Researcher: The target is an ArsR family transcriptional regulator from Halobacteria.

Target sequence: MRKSADWMTIWDDRILEIMSAEGPTSPTPLSKHEYVDIGKSGVSKRLNRMKDHGLVQELGNGVYSITPAGESYLEGELDAKSIEEGSEAENGDENAHV

Starting nanobody, numbered sequentially along the chain: AVQLQASGGGFVQPGGSLRLSCAASGFTFDVYADGWFRQAPGKEREFVSYINSYRGSRYYADSVKGRFTISRDNSKNTVYLQMNSLRAEDTATYYCAKLVREDPYNVAGYKLYWGQGTQVTVSS

Structure prediction before any mutation:
């Protein structure tokens, strides 16, 4: 059983399920998916909210992937209420290229 | 300290092939995913390919599907990008990235590391 947080909506669960099964994606294909009944703008808001809580990671150019935290949430192994805002993956600076 | 090194770039004629690699050192923890990105002069960095080490799933940008193949050698902690049927528009600096868990007790504690770029030039 999944342990959602008060900030989460059913669309977050459905978006995570799609990303877990189908891989990295962006707001436009997600908004057209049969299990998602919100528009591109709404999907983008959900992705950003989930990114702020570490459930997804932005890869660039509006492409997101599910994280291991997001996978654990889907499996009922992570309590989303226990994740504080700002827990997203951090960029490592070593060997970074500008 | 984590270090990523992308290599394998070079000059090639259209229709040619190159194989990029991205080796990591300083890791004592799990790599969740690897990605390849590219940036041509005057353009934004764009996603090229991604491999999820947890599930083994592979993903590609539409512009490279059928021509590029991503793979991973877990024993060497190295990801590869095989680039076939190269075109002039593939000319760019290619970067690798790794999504890494550094703390096994913090499920939200992943970091995204970037490698130095390797230049790919496709020209007659």
């Amino acid at each position: 059983m999944r342990k959602s947080a008060d900030w989460m909506t059913i669309w977050d669960d459905r978006i995570l399920e799609i990303m877990s099964a189908e891989g990295p994606t962006s707001p436009t294909p997600l908004s057209k998916h049969e299990y998602v009944d919100i528009g591109k703008s709404g999907v983008s808001k959900r992705l950003n909210r989930m990114k702020d809580h570490g459930l997804v990671q932005e890869l660039g150019n509006g492409v997101y992937s599910i994280t291991p935290a997001g996978e654990s949430y889907l499996e009922g192994e992570l309590d989303a209420k226990s994740i504080e805002e700002g827990s997203e993956a951090e960029n490592g600076d070593e060997n970074a290229h500008v | 300290a984590v270090q990523l090194q992308a290599s394998g770039g070079g000059f090639v004629q259209p229709g040619g092939s190159l194989r990029l690699s991205c080796a990591a050192s300083g890791f004592t923890f799990d790599v969740y995913a690897d990605g390849w990105f590219r940036q041509a002069p005057g353009k934004e960095r764009e996603f090229v390919s991604y491999i999820n080490s947890y599930r083994g799933s592979r993903y590609y940008a539409d512009s490279v599907k059928g021509r590029f193949t991503i793979s991973r050698d877990n024993s060497k902690n190295t990801v590869y990008l095989q680039m076939n049927s190269l075109r002039a528009e593939d000319t760019a600096t290619y970067y690798c990235a790794k999504l890494v868990r550094e703390d096994p007790y913090n499920v939200a504690g992943y970091k995204l590391y970037w490698g130095q770029g390797t230049q790919v030039t496709v020209s007659s």

Modeller: All structures and binding effects here are computed rather than measured, and reflect how a structure prediction model judges the interface.

Researcher: The first step is V31I+S53V, in the binder's CDR1 and CDR2. Neither original residue has a stable contact with the target. What happens?

Modeller: The pair is predicted to be neutral, so the starting design remains the template, the best design so far on which each step builds. Neither new side chain engages the target, which probably explains the result, although binder Y32 gains a hydrogen bond to target E71.

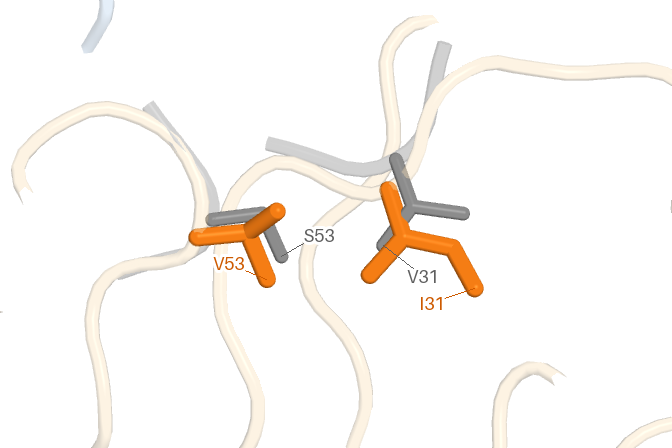
Binder mutations V31I+S53V, with old side chains gray and new ones orange; target residues, blue in close-ups, are too distant to appear here. Here and below, any dashes link polar atoms that lie close in one sampled model; the text counts only contacts that most of the models share.

Researcher: What about Y32R+R55Q? Binder Y32 lies against target I66, T67 and P68 and hydrogen-bonds to the I66 backbone. Binder R55, in CDR2, has a hydrogen bond to target S20 and a salt bridge to E71.

Modeller: Computed binding goes down, and both mutations are dropped. The variant cannot be placed reliably on the target. Losing the aromatic ring, the salt bridge or both could be responsible, but this step cannot separate them.

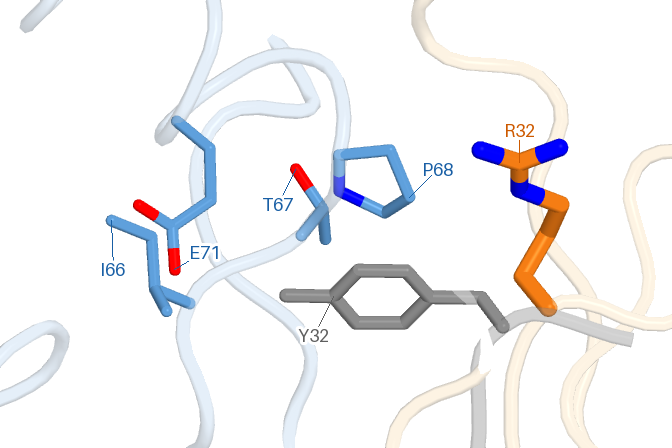
Binder mutation Y32R beside target I66, T67, P68 and E71.

Researcher: Binder Y59, in CDR2, rests on the target's E22, G23 and P24. How does Y59E fare?

Modeller: It underperforms the template in silico and is discarded. There is no dependable pose to inspect, but a ring plausibly suits the glycine and proline surface, whereas glutamate covers less of it and brings a negative charge near target E22.

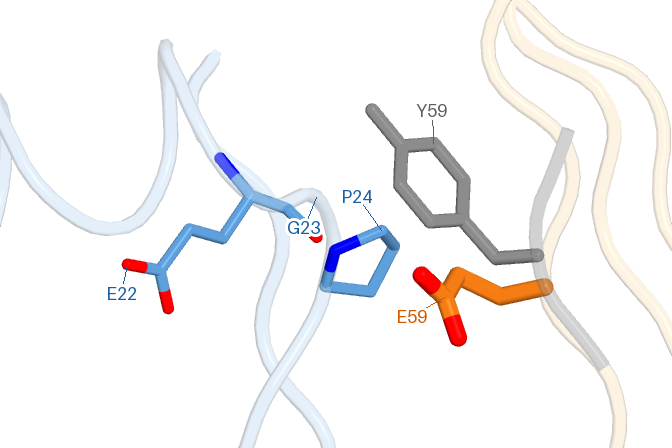
Binder mutation Y59E with target E22, G23 and P24.

Researcher: Next is N52S+A108S. Binder N52, in CDR2, grazes target E71, and A108, in CDR3, only just reaches target I83, S87, E88 and A89.

Modeller: Computed binding is about level, so the template stays. Neither serine holds a contact, while binder Y54 comes to rest against target E71. The original contacts were probably too faint for their loss to matter.

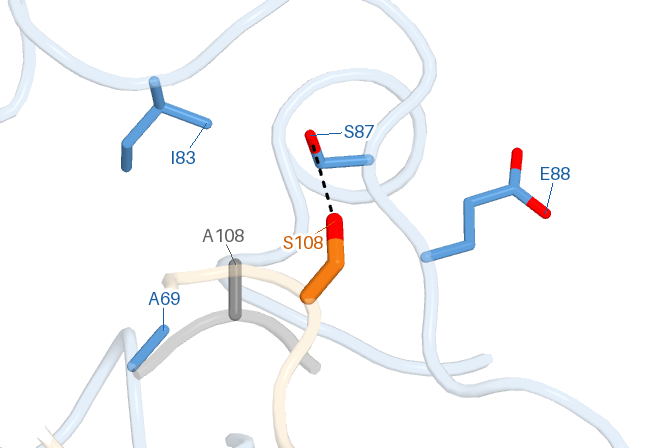
Binder mutation A108S near target A69, I83, S87 and E88.

Researcher: And A108F, at that same alanine with its glancing contacts around target I83?

Modeller: It is predicted to improve binding and becomes the template. F108 fits against target G54, A69, I83 and S87, and the pose shifts. Binder F47 now meets target V63 and binder V107 meets target A69, while binder Y32 loses its bond to target I66 and binder L99 leaves target Q57. The ring likely fills a largely nonpolar patch that alanine and serine are too small to occupy.

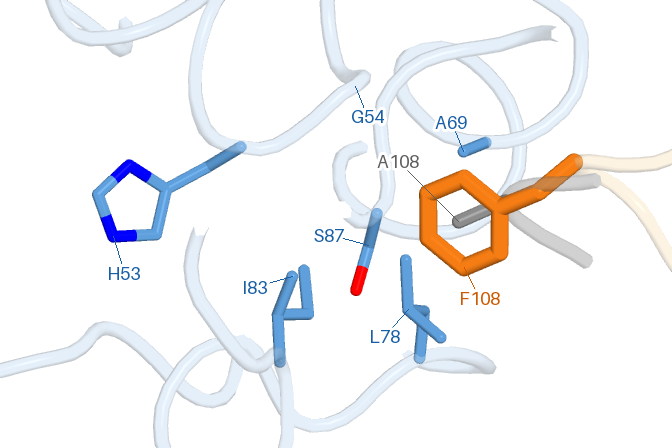
Binder mutation A108F among target H53, G54, A69, L78, I83 and S87.

Researcher: Then comes Y105G+L112I, both in CDR3. Binder Y105 has no lasting contact. L112 sits against target L59 and shares a backbone hydrogen bond with target G92.

Modeller: The combination is predicted to be deleterious and is not kept. G105 has no stable contact either, and I112 merely brushes target A96. Binder F37 also loses target L59, although binder Y32 regains its bond to target I66 and binder Y54 meets target E71. Isoleucine branches closer to the backbone and may fit poorly beside target L59, but the glycine could also loosen the loop.

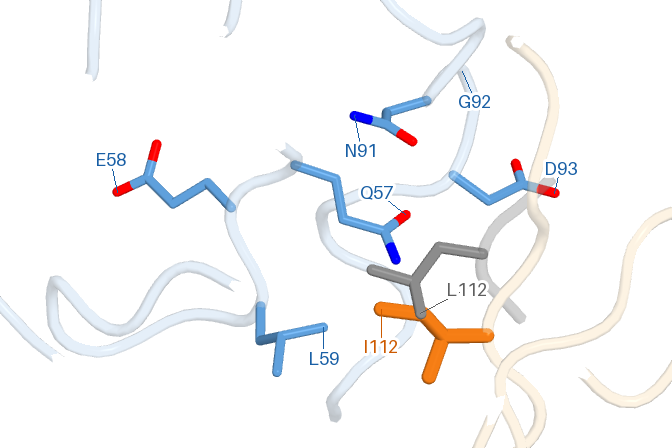
Binder mutation L112I with target Q57, E58, L59 and N91 to D93.

Researcher: Binder Y50, in CDR2, contacts target P24, L59 and S65, with a hydrogen bond to that serine. What does Y50F do?

Modeller: It performs about as well as the template in silico, and the tyrosine stays. F50 keeps the same neighbours without the hydrogen bond, suggesting that the ring matters more than the hydroxyl.

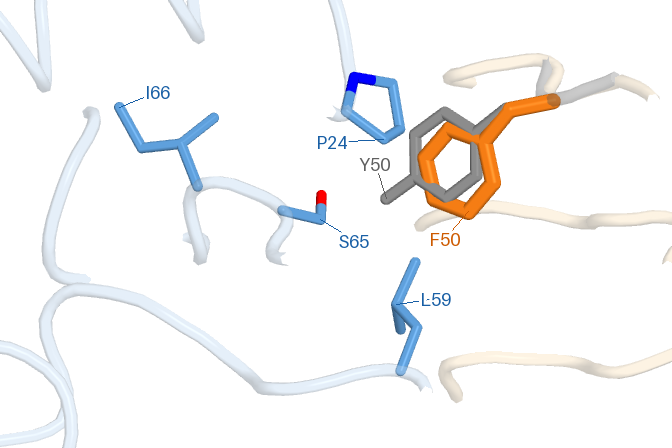
Binder mutation Y50F beside target P24, L59, S65 and I66.

Researcher: What about L112R alone, replacing the leucine that lies on target L59 and bonds through its backbone to G92?

Modeller: That is predicted to impair binding, so leucine is retained. R112 hydrogen-bonds to target Q57 and makes backbone bonds with E90 and G92, but leaves L59. In the shifted pose, binder F47 reaches target L59, binder R55 bonds to the target S20 backbone, and binder Y50 loses its bond to target S65. The added polar contacts apparently cannot replace leucine's nonpolar fit.

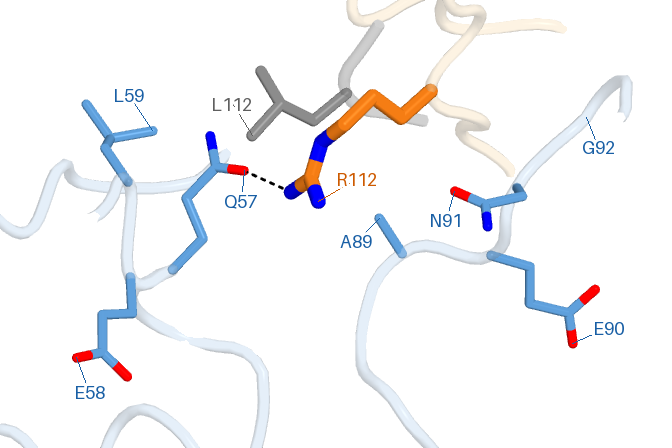
Binder mutation L112R with target Q57 to L59 and A89 to G92.

Researcher: Now F108Q+L112Y. Binder F108 covers target G54, A69, I83 and S87, and L112 has its contacts with target L59 and G92.

Modeller: This variant underperforms in silico and is set aside. Its placement is too uncertain to assign contacts. Glutamine may suit the nonpolar patch poorly, and tyrosine may be too bulky at 112, but neither effect is isolated.

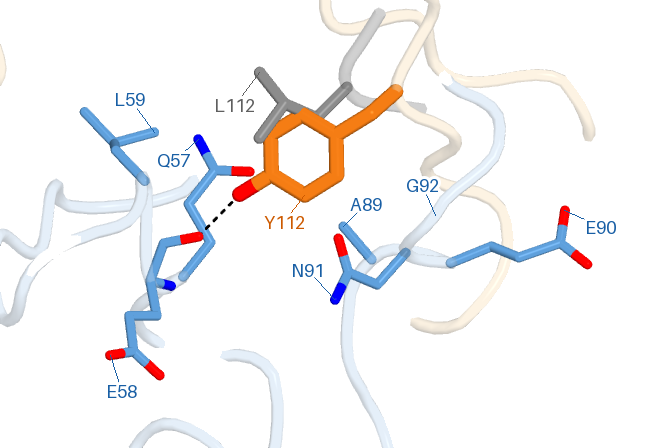
Binder mutation L112Y near target Q57 to L59 and A89 to G92.

Researcher: How about Y32M+N52R? In this template, binder Y32 leans on target T67 and P68, and binder N52 skims target E71.

Modeller: Computed binding falls sharply, leaving the template unchanged. No trustworthy pose emerges. Methionine lacks a flat ring to lay against target P68, and arginine might crowd the interface despite the nearby negative charge. Either could contribute.

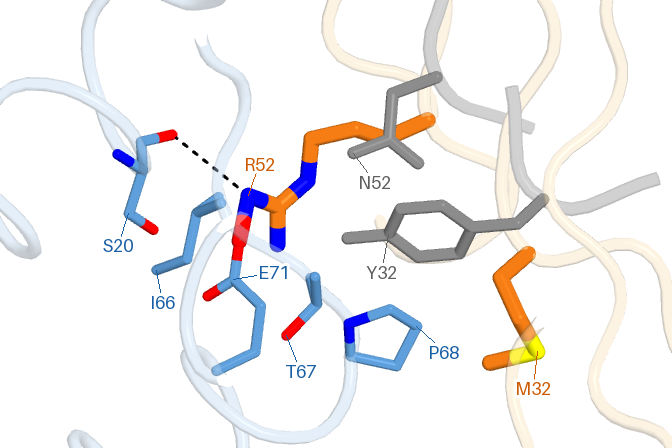
Binder mutations Y32M+N52R with target S20, I66, T67, P68 and E71.

Researcher: The next step is Y50F+L112P. Binder Y50 touches target P24, L59 and S65, while L112 adjoins target L59 and bonds to the G92 backbone.

Modeller: The pair is predicted to impair binding and is not carried forward. The new contacts cannot be read with confidence. Since Y50F alone looks neutral, proline is the likelier cause: it restricts the backbone, has no amide hydrogen to donate and lacks leucine's reach.

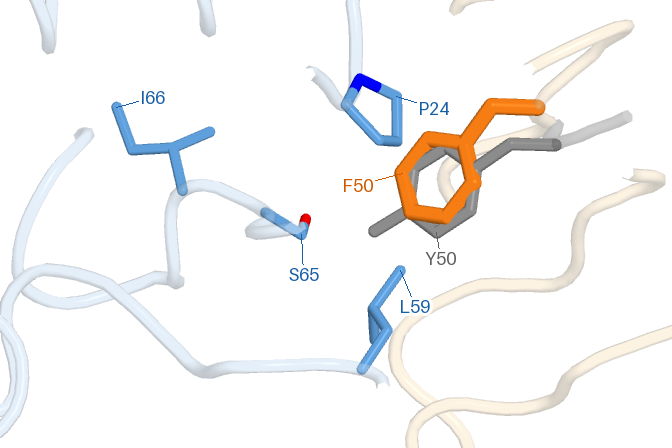
Binder mutation Y50F with target P24, L59, S65 and I66.

Researcher: Binder Y54, in CDR2, has no consistent target contact in this template. What does Y54R give?

Modeller: A predicted neutral result, so it is not adopted. R54 finds no steady partner either, which may be why little changes. Elsewhere, binder L99 regains target Q57, and binder Y50 loses its bond to target S65.

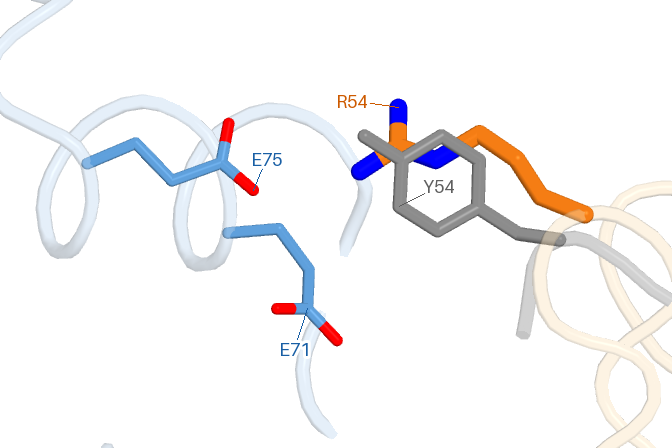
Binder mutation Y54R near target E71 and E75.

Researcher: And Y32F+V107P? Binder Y32 rests on target T67 and P68, and V107, in CDR3, on target P68 and A69.

Modeller: Computed binding goes up, and both mutations join A108F in the template. F32 keeps target T67 and P68 and adds E71. P107 sits against target A69 and forms a backbone hydrogen bond with it. Binder Y110 also gains a bond to the target G54 backbone, and binder L112 reaches target Q57. Proline may hold CDR3 in a suitable shape while phenylalanine preserves the ring at 32, though neither can be credited alone.

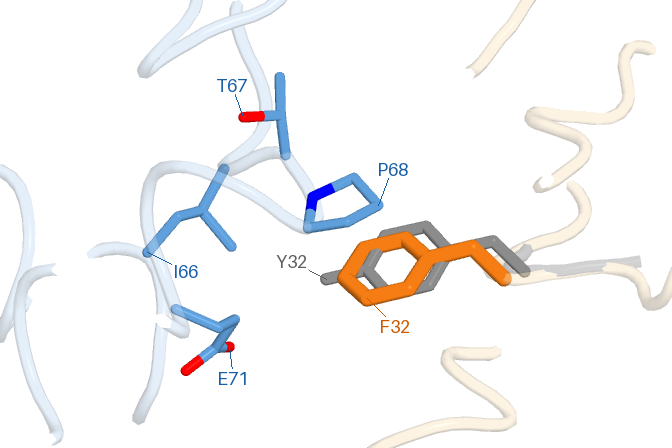
Binder mutation Y32F beside target I66, T67, P68 and E71.

Researcher: In this template, binder Y54 lies against target E71 and hydrogen-bonds to E75. How does Y54R fare here?

Modeller: It outperforms the template in silico and is kept. Yet R54 has no stable contact, binder Y50 loses its bond to target S65, and binder Y110 loses target A89, so the contacts do not explain the gain. General attraction to the acidic target is possible, but the earlier neutral result suggests that any benefit depends on the surrounding design.

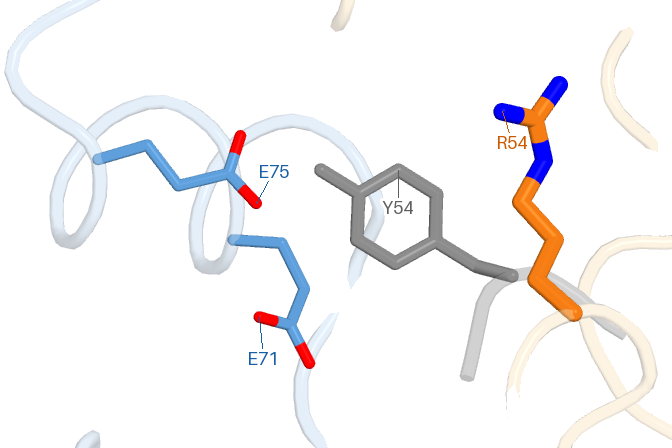
Binder mutation Y54R with target E71 and E75.

Researcher: Binder Y110, in CDR3, lies over target T67 and P68 and bonds to the G54 backbone. What happens with Y110D?

Modeller: It is predicted to be strongly deleterious and is rejected. D110 still touches target P68 and bonds to the A69 backbone, but loses G54 and T67. The pose shifts: binder E44 and R45 lose target N61, binder F47 trades target P24 for L59 and N61, and binder R54 forms a salt bridge with target E71. Aspartate is probably too short to span the surface that tyrosine covers.

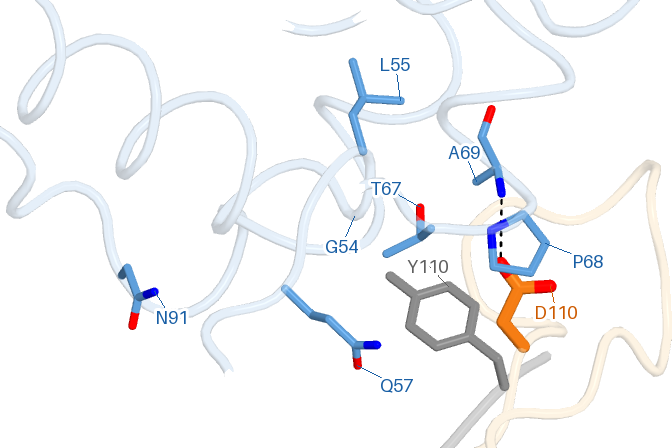
Binder mutation Y110D among target residues including G54, T67, P68 and A69.

Researcher: And Y110R, replacing that same tyrosine at target G54, T67 and P68?

Modeller: It underperforms by a wide margin in silico, so tyrosine stays. No reliable pose is available. With both charges disfavored, the site seems to need tyrosine's shape and uncharged ring, which length alone cannot replace.

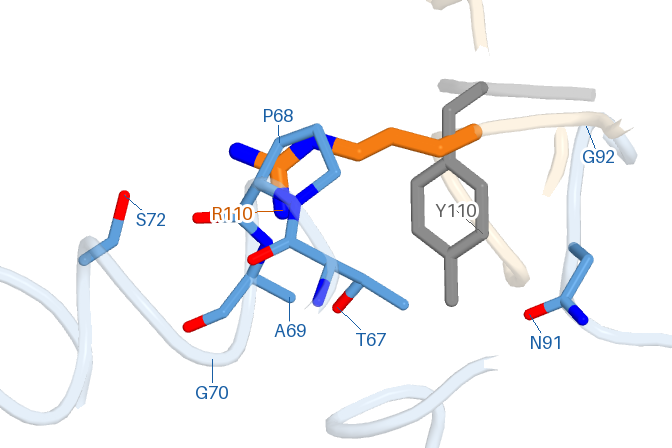
Binder mutation Y110R laid onto the template's pose, with target residues including T67, P68, A69 and S72.

Researcher: Which design is best overall?

Modeller: The one carrying Y32F+Y54R+V107P+A108F. It far outperforms the starting nanobody in silico, with moderate confidence in its predicted interface.

Final sequence: AVQLQASGGGFVQPGGSLRLSCAASGFTFDVFADGWFRQAPGKEREFVSYINSRRGSRYYADSVKGRFTISRDNSKNTVYLQMNSLRAEDTATYYCAKLVREDPYNPFGYKLYWGQGTQVTVSS

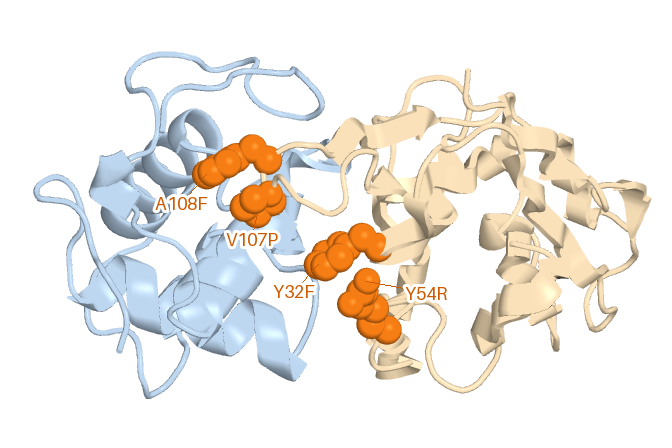
The whole final complex, with the target pale blue, the binder pale orange and side chains that differ from the start as orange spheres.

Researcher: What does this target want from a binder?

Modeller: The predictions favor aromatic rings on its uncharged surfaces: binder F108 against target G54, A69, L78 and I83, binder Y110 and F32 around target T67 and P68, and binder Y59 over target E22 to P24. Binder P107, favored together with F32, adds a backbone bond to target A69.

Around target L59, they favor leucine at binder 112, alongside framework F37 and W114 and a ring at 50 whose hydroxyl appears optional. The final model also retains polar links from binder R55 to target S20 and E71, and from the binder R45 backbone to target N61, though neither is tested alone. Arginine at binder 54 is predicted to help only with Y32F+V107P present.

The predictions argue against charged residues at binder 110, glutamate at 59 and arginine at 112, and less directly against losing the ring at 32 or 108. Extra hydrogen bonds or salt bridges do not appear to compensate for giving up these close nonpolar contacts.